# Shaping a minibinder against a bacterial transferase

The surface this binder covers lies mostly near the start of a bacterial transferase chain, where short strands and loops run beside a helix from much later in the sequence. The structures here are generated by a model, and every effect on binding is predicted from them rather than measured.

The target: MGNNCVFTNTNIGNYCSISSNVEIISGTHPTRNYVSTHPVFYSKETPLRFSYVNFTSFNEHKLTEEGHSLDIGNDVWIGNHVCILEGVTIGDGAIIAAGSMVVKDVAPYSIVGGVPAKLIRKRFSDTEISKLQQLKWWFWSQEKIKENLENFSNILDFLEVYTKSNA

The starting binder, 80 residues long: SVTVTFDLGGFTVSITLERDERNPDRARLDLIIERNSDSDSNPSSRDSRIDIFFVRDPDDSDKYKIYISINGESRLIIVR

Structure prediction before any mutation:
Amino acid sequence: MGNNCVFTNTNIGNYCSISSNVEIISGTHPTRNYVSTHPVFYSKETPLRFSYVNFTSFNEHKLTEEGHSLDIGNDVWIGNHVCILEGVTIGDGAIIAAGSMVVKDVAPYSIVGGVPAKLIRKRFSDTEISKLQQLKWWFWSQEKIKENLENFSNILDFLEVYTKSNA
Amino acid sequence: SVTVTFDLGGFTVSITLERDERNPDRARLDLIIERNSDSDSNPSSRDSRIDIFFVRDPDDSDKYKIYISINGESRLIIVR
Repeated sequence: MGNNCVFTNTNIGNYCSISSNVEIISGTHPTRNYVSTHPVFYSKETPLRFSYVNFTSFNEHKLTEEGHSLDIGNDVWIGNHVCILEGVTIGDGAIIAAGSMVVKDVAPYSIVGGVPAKLIRKRFSDTEISKLQQLKWWFWSQEKIKENLENFSNILDFLEVYTKSNA
Repeated sequence: SVTVTFDLGGFTVSITLERDERNPDRARLDLIIERNSDSDSNPSSRDSRIDIFFVRDPDDSDKYKIYISINGESRLIIVR
């Protein structure tokens, strides 16, 4: 297996770090009301190049509200060998641990992991998270970030400086 | 939309970027990264790393910057 990444129809924000062998798992099968999960019964086009039907009756793709296979926020880190189900939104500042299977939305500043991925912890307190999301430092000019690099190493110092002077 | 294809870090990279009409601070991205054929030169699997920075230029709303790094080799793609 090579070190491949395949993202299609993915909405992405600033400062994301995505590791090797990360992919979106697309294409769903009806599991609740259809008698069979085989696409010859509900899809005009199948991987077999034939079908029993002449029209498609089930939507094989789950998309986000904005119409994307995946929405990724800002300052997101995705570890090696992560699979993400189509239609998921990953919130700002989230971390996806290596080897995880993400099957539902990830809240901002959450660290998740496992198969299926579950919350491990939040990166910061709820108050700190709220301040970071209001501040939206990922939209600062590069010059502003460079002038203030010293403060990025400590969340308390960062928020004390920038919530006072920018509020 | 804009599509660019190039080699980087032993991989072939294809990037398609399209402006998000509803959220102009974001973009729609198609990214395909595949190892070049017959390459068996990665001495450490933990060192394989892909980093993507997407930044919409705050001073030029028509300009997006994509920084991609694969195994320590980097490229900046500027898309308007």

Each candidate makes one or more swaps in the binder and is compared with the reference, the best design up to that point.

## 1. What does glutamine do in place of Glu34?

Binding is predicted to stay about the same. On the binder's third strand, Glu34 only grazes target Asn4, and glutamine just as lightly brushes target Gly2 and Asn3. The charge seems to matter little, and the starting design remains the reference.

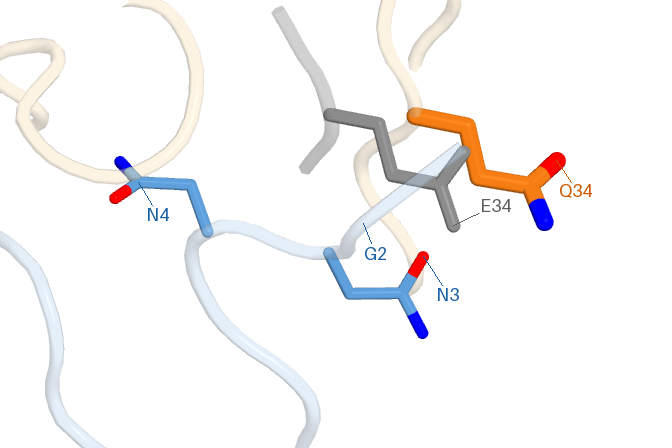
Glutamine (new, orange) in place of Glu34 (old, gray), with target Gly2, Asn3 and Asn4 (blue). Throughout, dashed lines are the polar contacts of just the one model drawn; the text follows the consensus of the predictions, so the two can differ.

## 2. How does serine fare in place of Glu34?

The computed result is again essentially unchanged, so glutamate stays. Serine skims target Asn4 much as glutamate does, suggesting that length is also unimportant here.

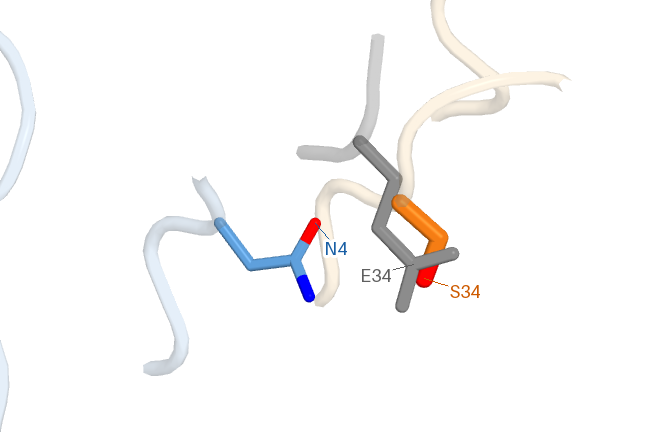
Serine in place of Glu34, with target Asn4.

## 3. What about leucine, glutamine, asparagine and lysine in place of Phe11, Arg22, Ala27 and Glu34?

This candidate underperforms in silico, and the model cannot place it reliably. In the reference, second-strand Phe11 rests on target Asn3, loop residue Arg22 forms a salt bridge with target Glu66, and third-strand Ala27 pairs backbones with target Ile12. Neutral glutamine cannot keep that salt bridge, but no swap can be singled out.

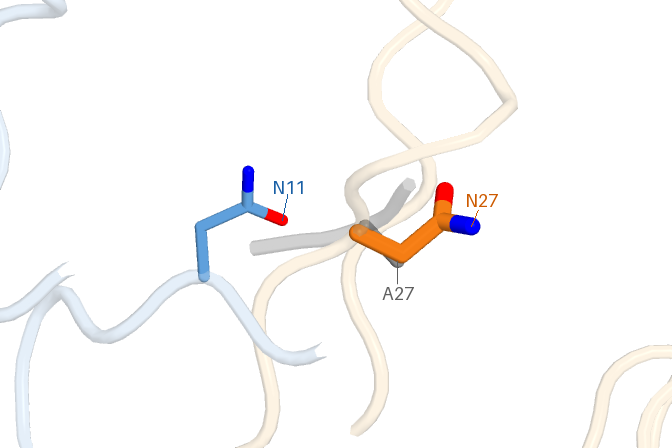
Asparagine in place of Ala27, with target Asn11.

## 4. What happens with lysine in place of Arg26 and tyrosine in place of Leu31?

The pair is predicted to impair binding, and no dependable pose emerges. In the reference, loop residue Arg26 hydrogen-bonds to target Asn11 and Ile72, while third-strand Leu31 lies against target Phe7. Lysine offers fewer bonding options and tyrosine needs more room, so either could be responsible.

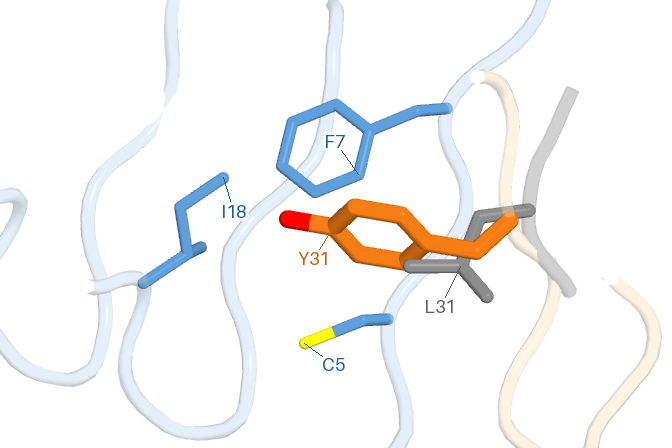
Tyrosine in place of Leu31, laid onto the reference pose, with target Cys5, Phe7 and Ile18.

## 5. How does leucine do in place of Ala27?

It outperforms alanine in silico and becomes the reference. The backbone hydrogen bond to target Ile12 persists, and binder Leu29 gains one to target Asn9, though binder Arg28 stops packing there. Leucine adds no clear contact of its own, so it may act by settling the third strand.

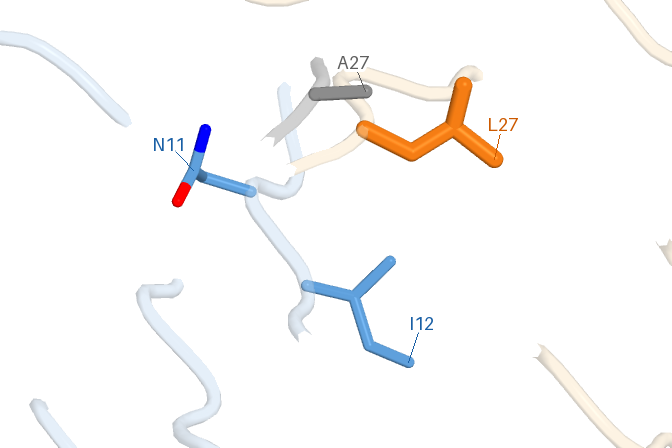
Leucine in place of Ala27, with target Asn11 and Ile12.

## 6. What does lysine alone do in place of Arg26?

The swap is computed to be strongly unfavorable, leaving the pose uncertain. Arginine packs along target Asn11, Ile12 and Gly13, bonding to Asn11's side chain and the backbones of Asn11 and Ile72. Lysine keeps the charge but lacks the branched tip, which this reference may depend on.

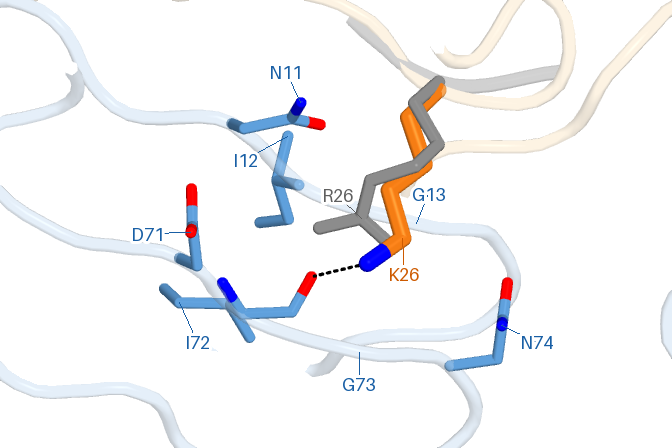
Lysine in place of Arg26, with target Asn11 to Gly13 and Asp71 to Asn74.

## 7. What about threonine, methionine, arginine and glycine in place of Ser48, Phe54, Val55 and Pro58?

Predicted binding falls sharply, with no trustworthy pose. On the reference's fourth strand, Phe54 packs against target Ile12, Cys16 and Ile18, and Val55 against target Tyr15. In the flanking loops, Ser48 bonds to target Ser20 and Pro58 meets target Ser141 and Gln142. Losing an aromatic ring and a rigid proline could both hurt, but the effects are inseparable.

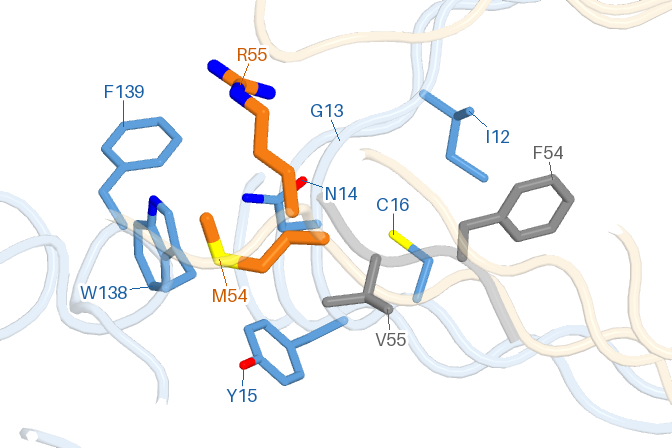
Methionine and arginine in place of Phe54 and Val55, laid onto the reference pose, with target Ile12 to Cys16, Trp138 and Phe139.

## 8. How does methionine compare in place of Leu27?

Methionine underperforms in silico, so leucine stays. The backbone bond to target Ile12 survives, but binder Ile50 and Phe54 lose theirs to target Ser20 and Cys16. Perhaps the more flexible side chain supports the neighboring strand less well.

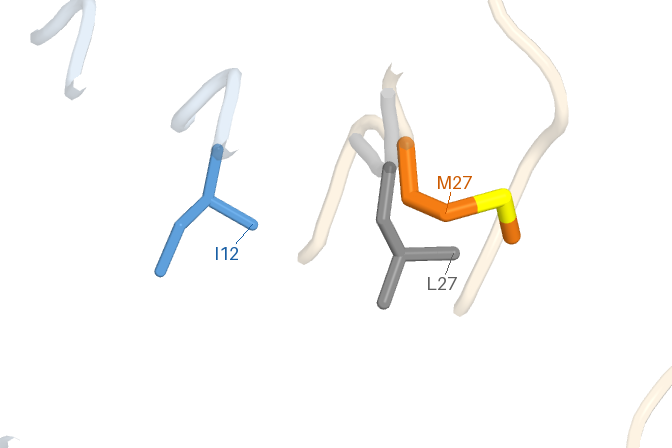
Methionine in place of Leu27, with target Ile12.

## 9. What does alanine do in place of Leu31?

It is predicted to impair binding. Alanine still touches and pairs with target Phe7, yet binder Ile52 and Phe54 lose backbone bonds to target Ile18 and Cys16, and Phe54 leaves Ile18. Leucine's bulk probably helps hold this hydrophobic cluster together.

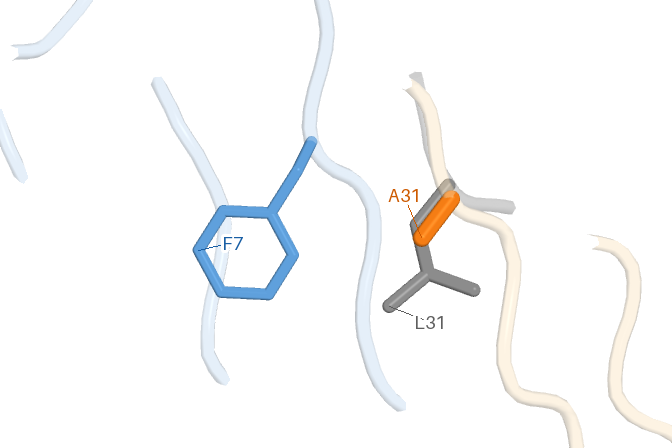
Alanine in place of Leu31, with target Phe7.

## 10. What happens with valine in place of Ile32?

The swap is computed to be favorable and carries forward. Both third-strand residues only brush target Cys5 and Val6, with valine also grazing Asn3. Such faint contacts do not explain the gain.

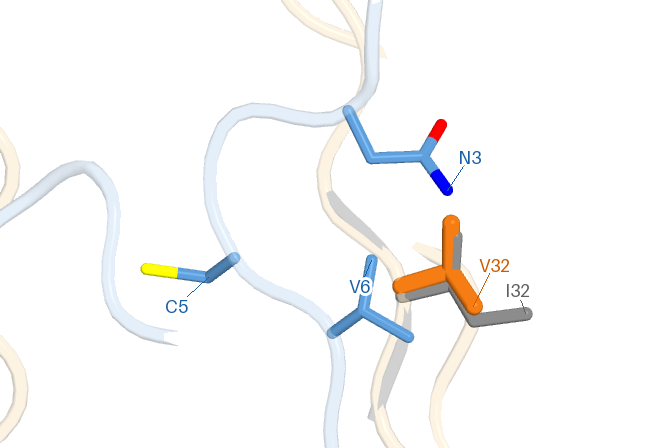
Valine in place of Ile32, with target Asn3, Cys5 and Val6.

## 11. With Val32 present, how does lysine fare in place of Arg26?

It underperforms badly in silico, though this time there is a pose to inspect. Lysine still packs on target Asn11 and Ile12 and bonds to the Ile72 backbone, but loses Gly13 and the hydrogen bonds to Asn11. Leaving Asn11 without those bonds may be the cost.

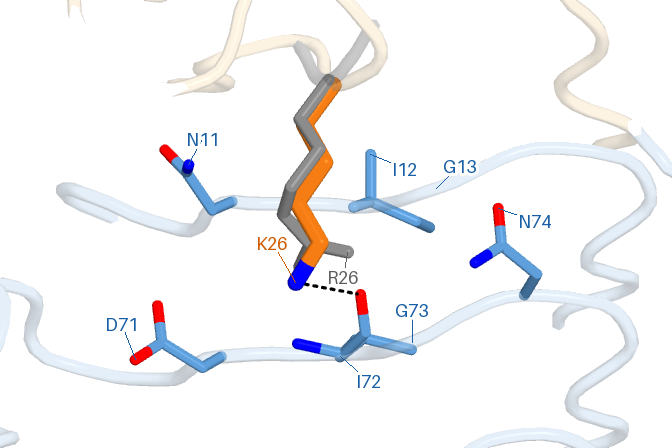
Lysine in place of Arg26, with target Asn11 to Gly13 and Asp71 to Asn74.

## 12. What does proline do in place of Ser48?

Predicted binding weakens. Proline keeps this loop's backbone bond to target Ser20 and adds packing on target Asn3. However, binder Glu34 loses contact with Asn3, and binder Phe11 and Ile50 with target Asn4, so the rigid ring may shift its neighbors.

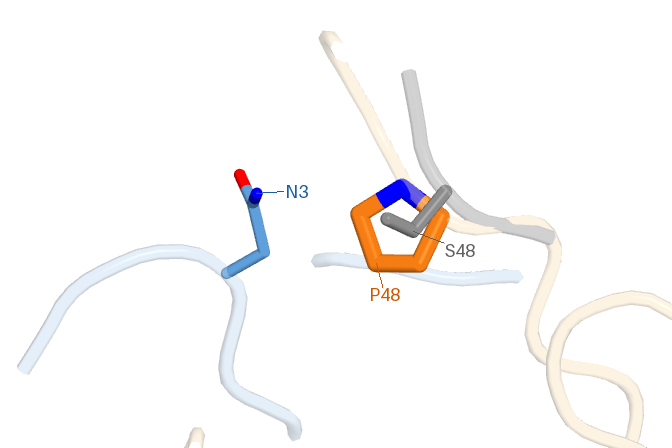
Proline in place of Ser48, with target Asn3.

## 13. How does isoleucine do in place of Arg28?

This third-strand swap is computed to be unfavorable. Arginine only skims target Asn9, Thr10, Asn11 and His68, whereas isoleucine packs on Asn9. Farther away, binder Asp59 loses its bond to the target Gln142 backbone, but the local contacts offer no clear explanation.

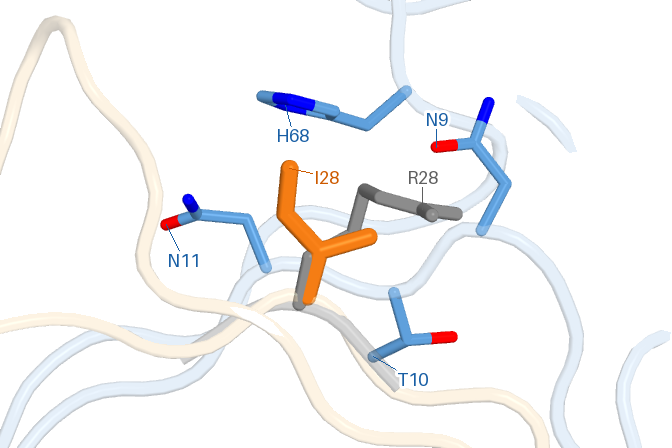
Isoleucine in place of Arg28, with target Asn9, Thr10, Asn11 and His68.

## 14. What about methionine in place of Val55?

The two come out about level in silico, and valine stays. Each rests on target Tyr15, while contacts elsewhere are both gained and lost. The aromatic ring apparently accepts either nonpolar partner.

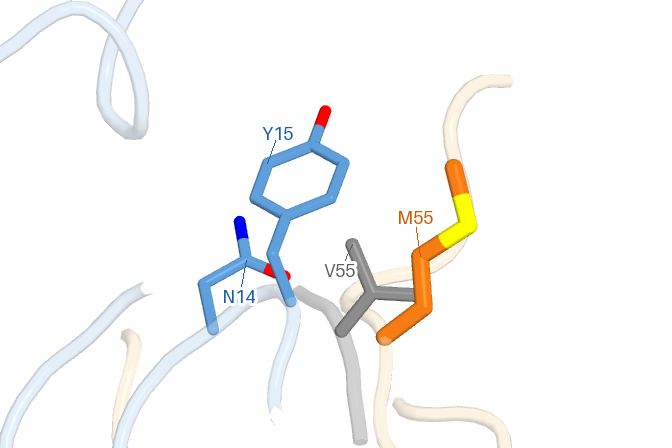
Methionine in place of Val55, with target Asn14 and Tyr15.

## 15. What happens with proline in place of Ser48 and tryptophan in place of Tyr64?

Together they are predicted to improve binding, and both enter the reference. Proline keeps the bond to target Ser20 and now packs on target Asn4. On the fifth strand, tyrosine's hydrogen bonds to target Gly13 and Asn14 give way to tryptophan packing on them. Since proline alone hurt this same reference, the broad indole ring probably drives the gain, at least alongside proline.

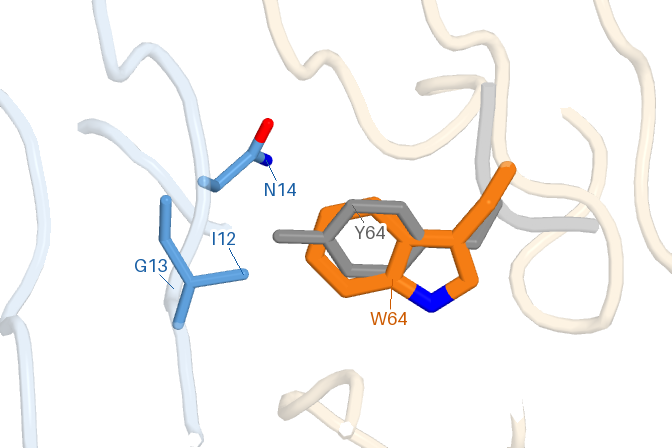
Tryptophan in place of Tyr64, with target Ile12, Gly13 and Asn14.

## 16. What about asparagine, lysine, isoleucine and glutamate in place of Asp20, Arg26, Arg28 and Asp47?

The combination outperforms the reference in silico and replaces it, although Lys26 and Ile28 each hurt earlier designs. In the binder's loops, Asn20 and Glu47 hydrogen-bond to target Asn11 and Asn4, where the aspartates had only faint target contacts. Ile28 keeps arginine's packing on target His68 and adds Asn9. Lys26 retains the packing and the target Ile72 bond but gives up bonding to Asn11. Asn20 may make up for that, though no swap can be credited alone.

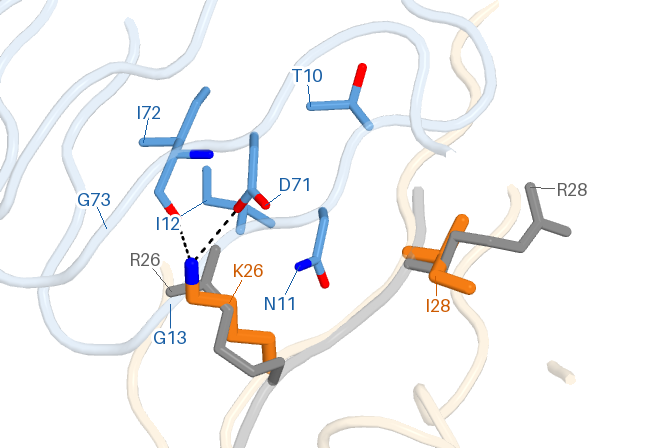
Lysine and isoleucine in place of Arg26 and Arg28, with target Thr10 to Gly13 and Asp71 to Gly73.

## 17. How do glutamate and valine fare in place of Asp51 and Phe53?

This fourth-strand pair is computed to be unfavorable. Glutamate still packs on target Ser19 but trades aspartate's bond to the Ser20 backbone for one to Ser19. Valine hardly reaches target Ser17, which phenylalanine covers. Either change could loosen the strand.

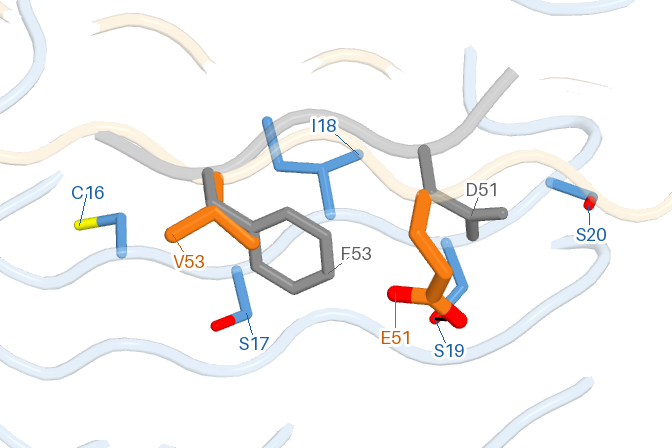
Glutamate and valine in place of Asp51 and Phe53, with target Cys16 to Ser20.

## 18. What about valine, tyrosine, arginine and phenylalanine in place of Leu27, Ile28, Glu47 and Trp64?

A large loss of binding is predicted. Val27 keeps the backbone bond to target Ile12, but Tyr28 holds target His68 without Asn9, and Arg47 touches target Asn4 without bonding. Phe64 makes no lasting target contact, and binder Phe54 slips off target Cys16 and Ile18. The damage may well be shared.

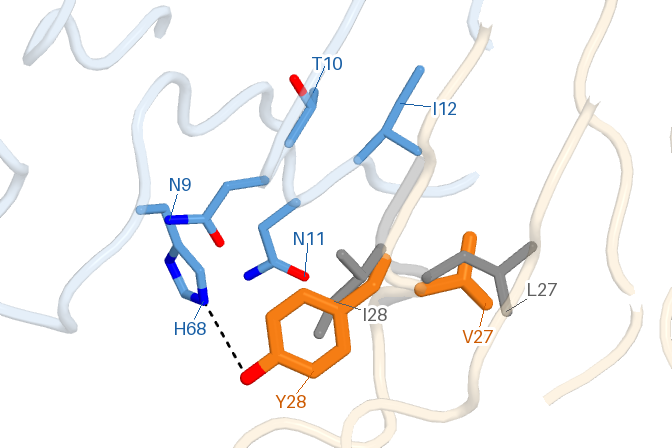
Valine and tyrosine in place of Leu27 and Ile28, with target Asn9 to Ile12 and His68.

## What does this target want from a binder?

Candidate 16 is the best design, far outperforming the start in silico with a confidently modelled interface. It carries Asn20, Lys26, Leu27, Ile28, Val32, Glu47, Pro48 and Trp64.

Its sequence: SVTVTFDLGGFTVSITLERNERNPDKLILDLVIERNSDSDSNPSSREPRIDIFFVRDPDDSDKWKIYISINGESRLIIVR

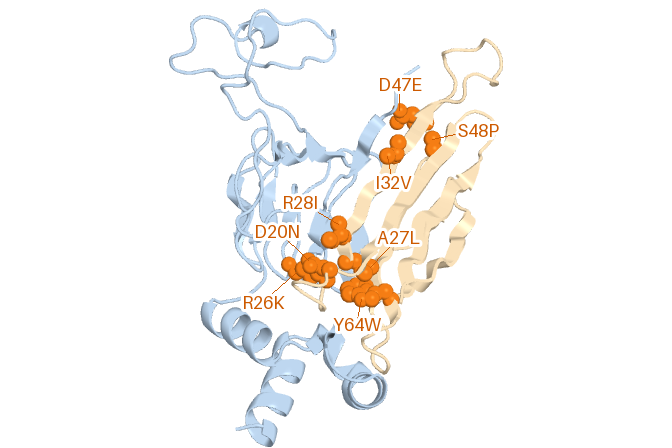
The final complex, with the target pale blue, the binder pale orange and side chains that differ from the start as orange spheres.

The predictions favor backbone pairing along two stretches: binder positions 27 to 33 with target Asn4 to Ile12, and binder positions 50 to 54 with target Tyr15 to Ser20. Hydrophobic side chains accompany that pairing, with binder Leu29 and Leu31 on target Phe7, and binder Phe54 on target Ile12, Cys16 and Ile18. The modelled binder also does best with leucine at 27, valine at 32 and tryptophan at 64, over target Gly13 and Asn14.

Target Asn11 appears to want a hydrogen-bonding side chain, whether binder Arg26 or, in the final combination, Asn20. Binder position 34 tolerates glutamine or serine, and 55 accepts methionine. The predictions argue against shrinking Leu31, putting methionine at 27, changing Asp51 and Phe53 together to glutamate and valine, or introducing Lys26, Ile28 or Pro48 without the swaps that accompany them here.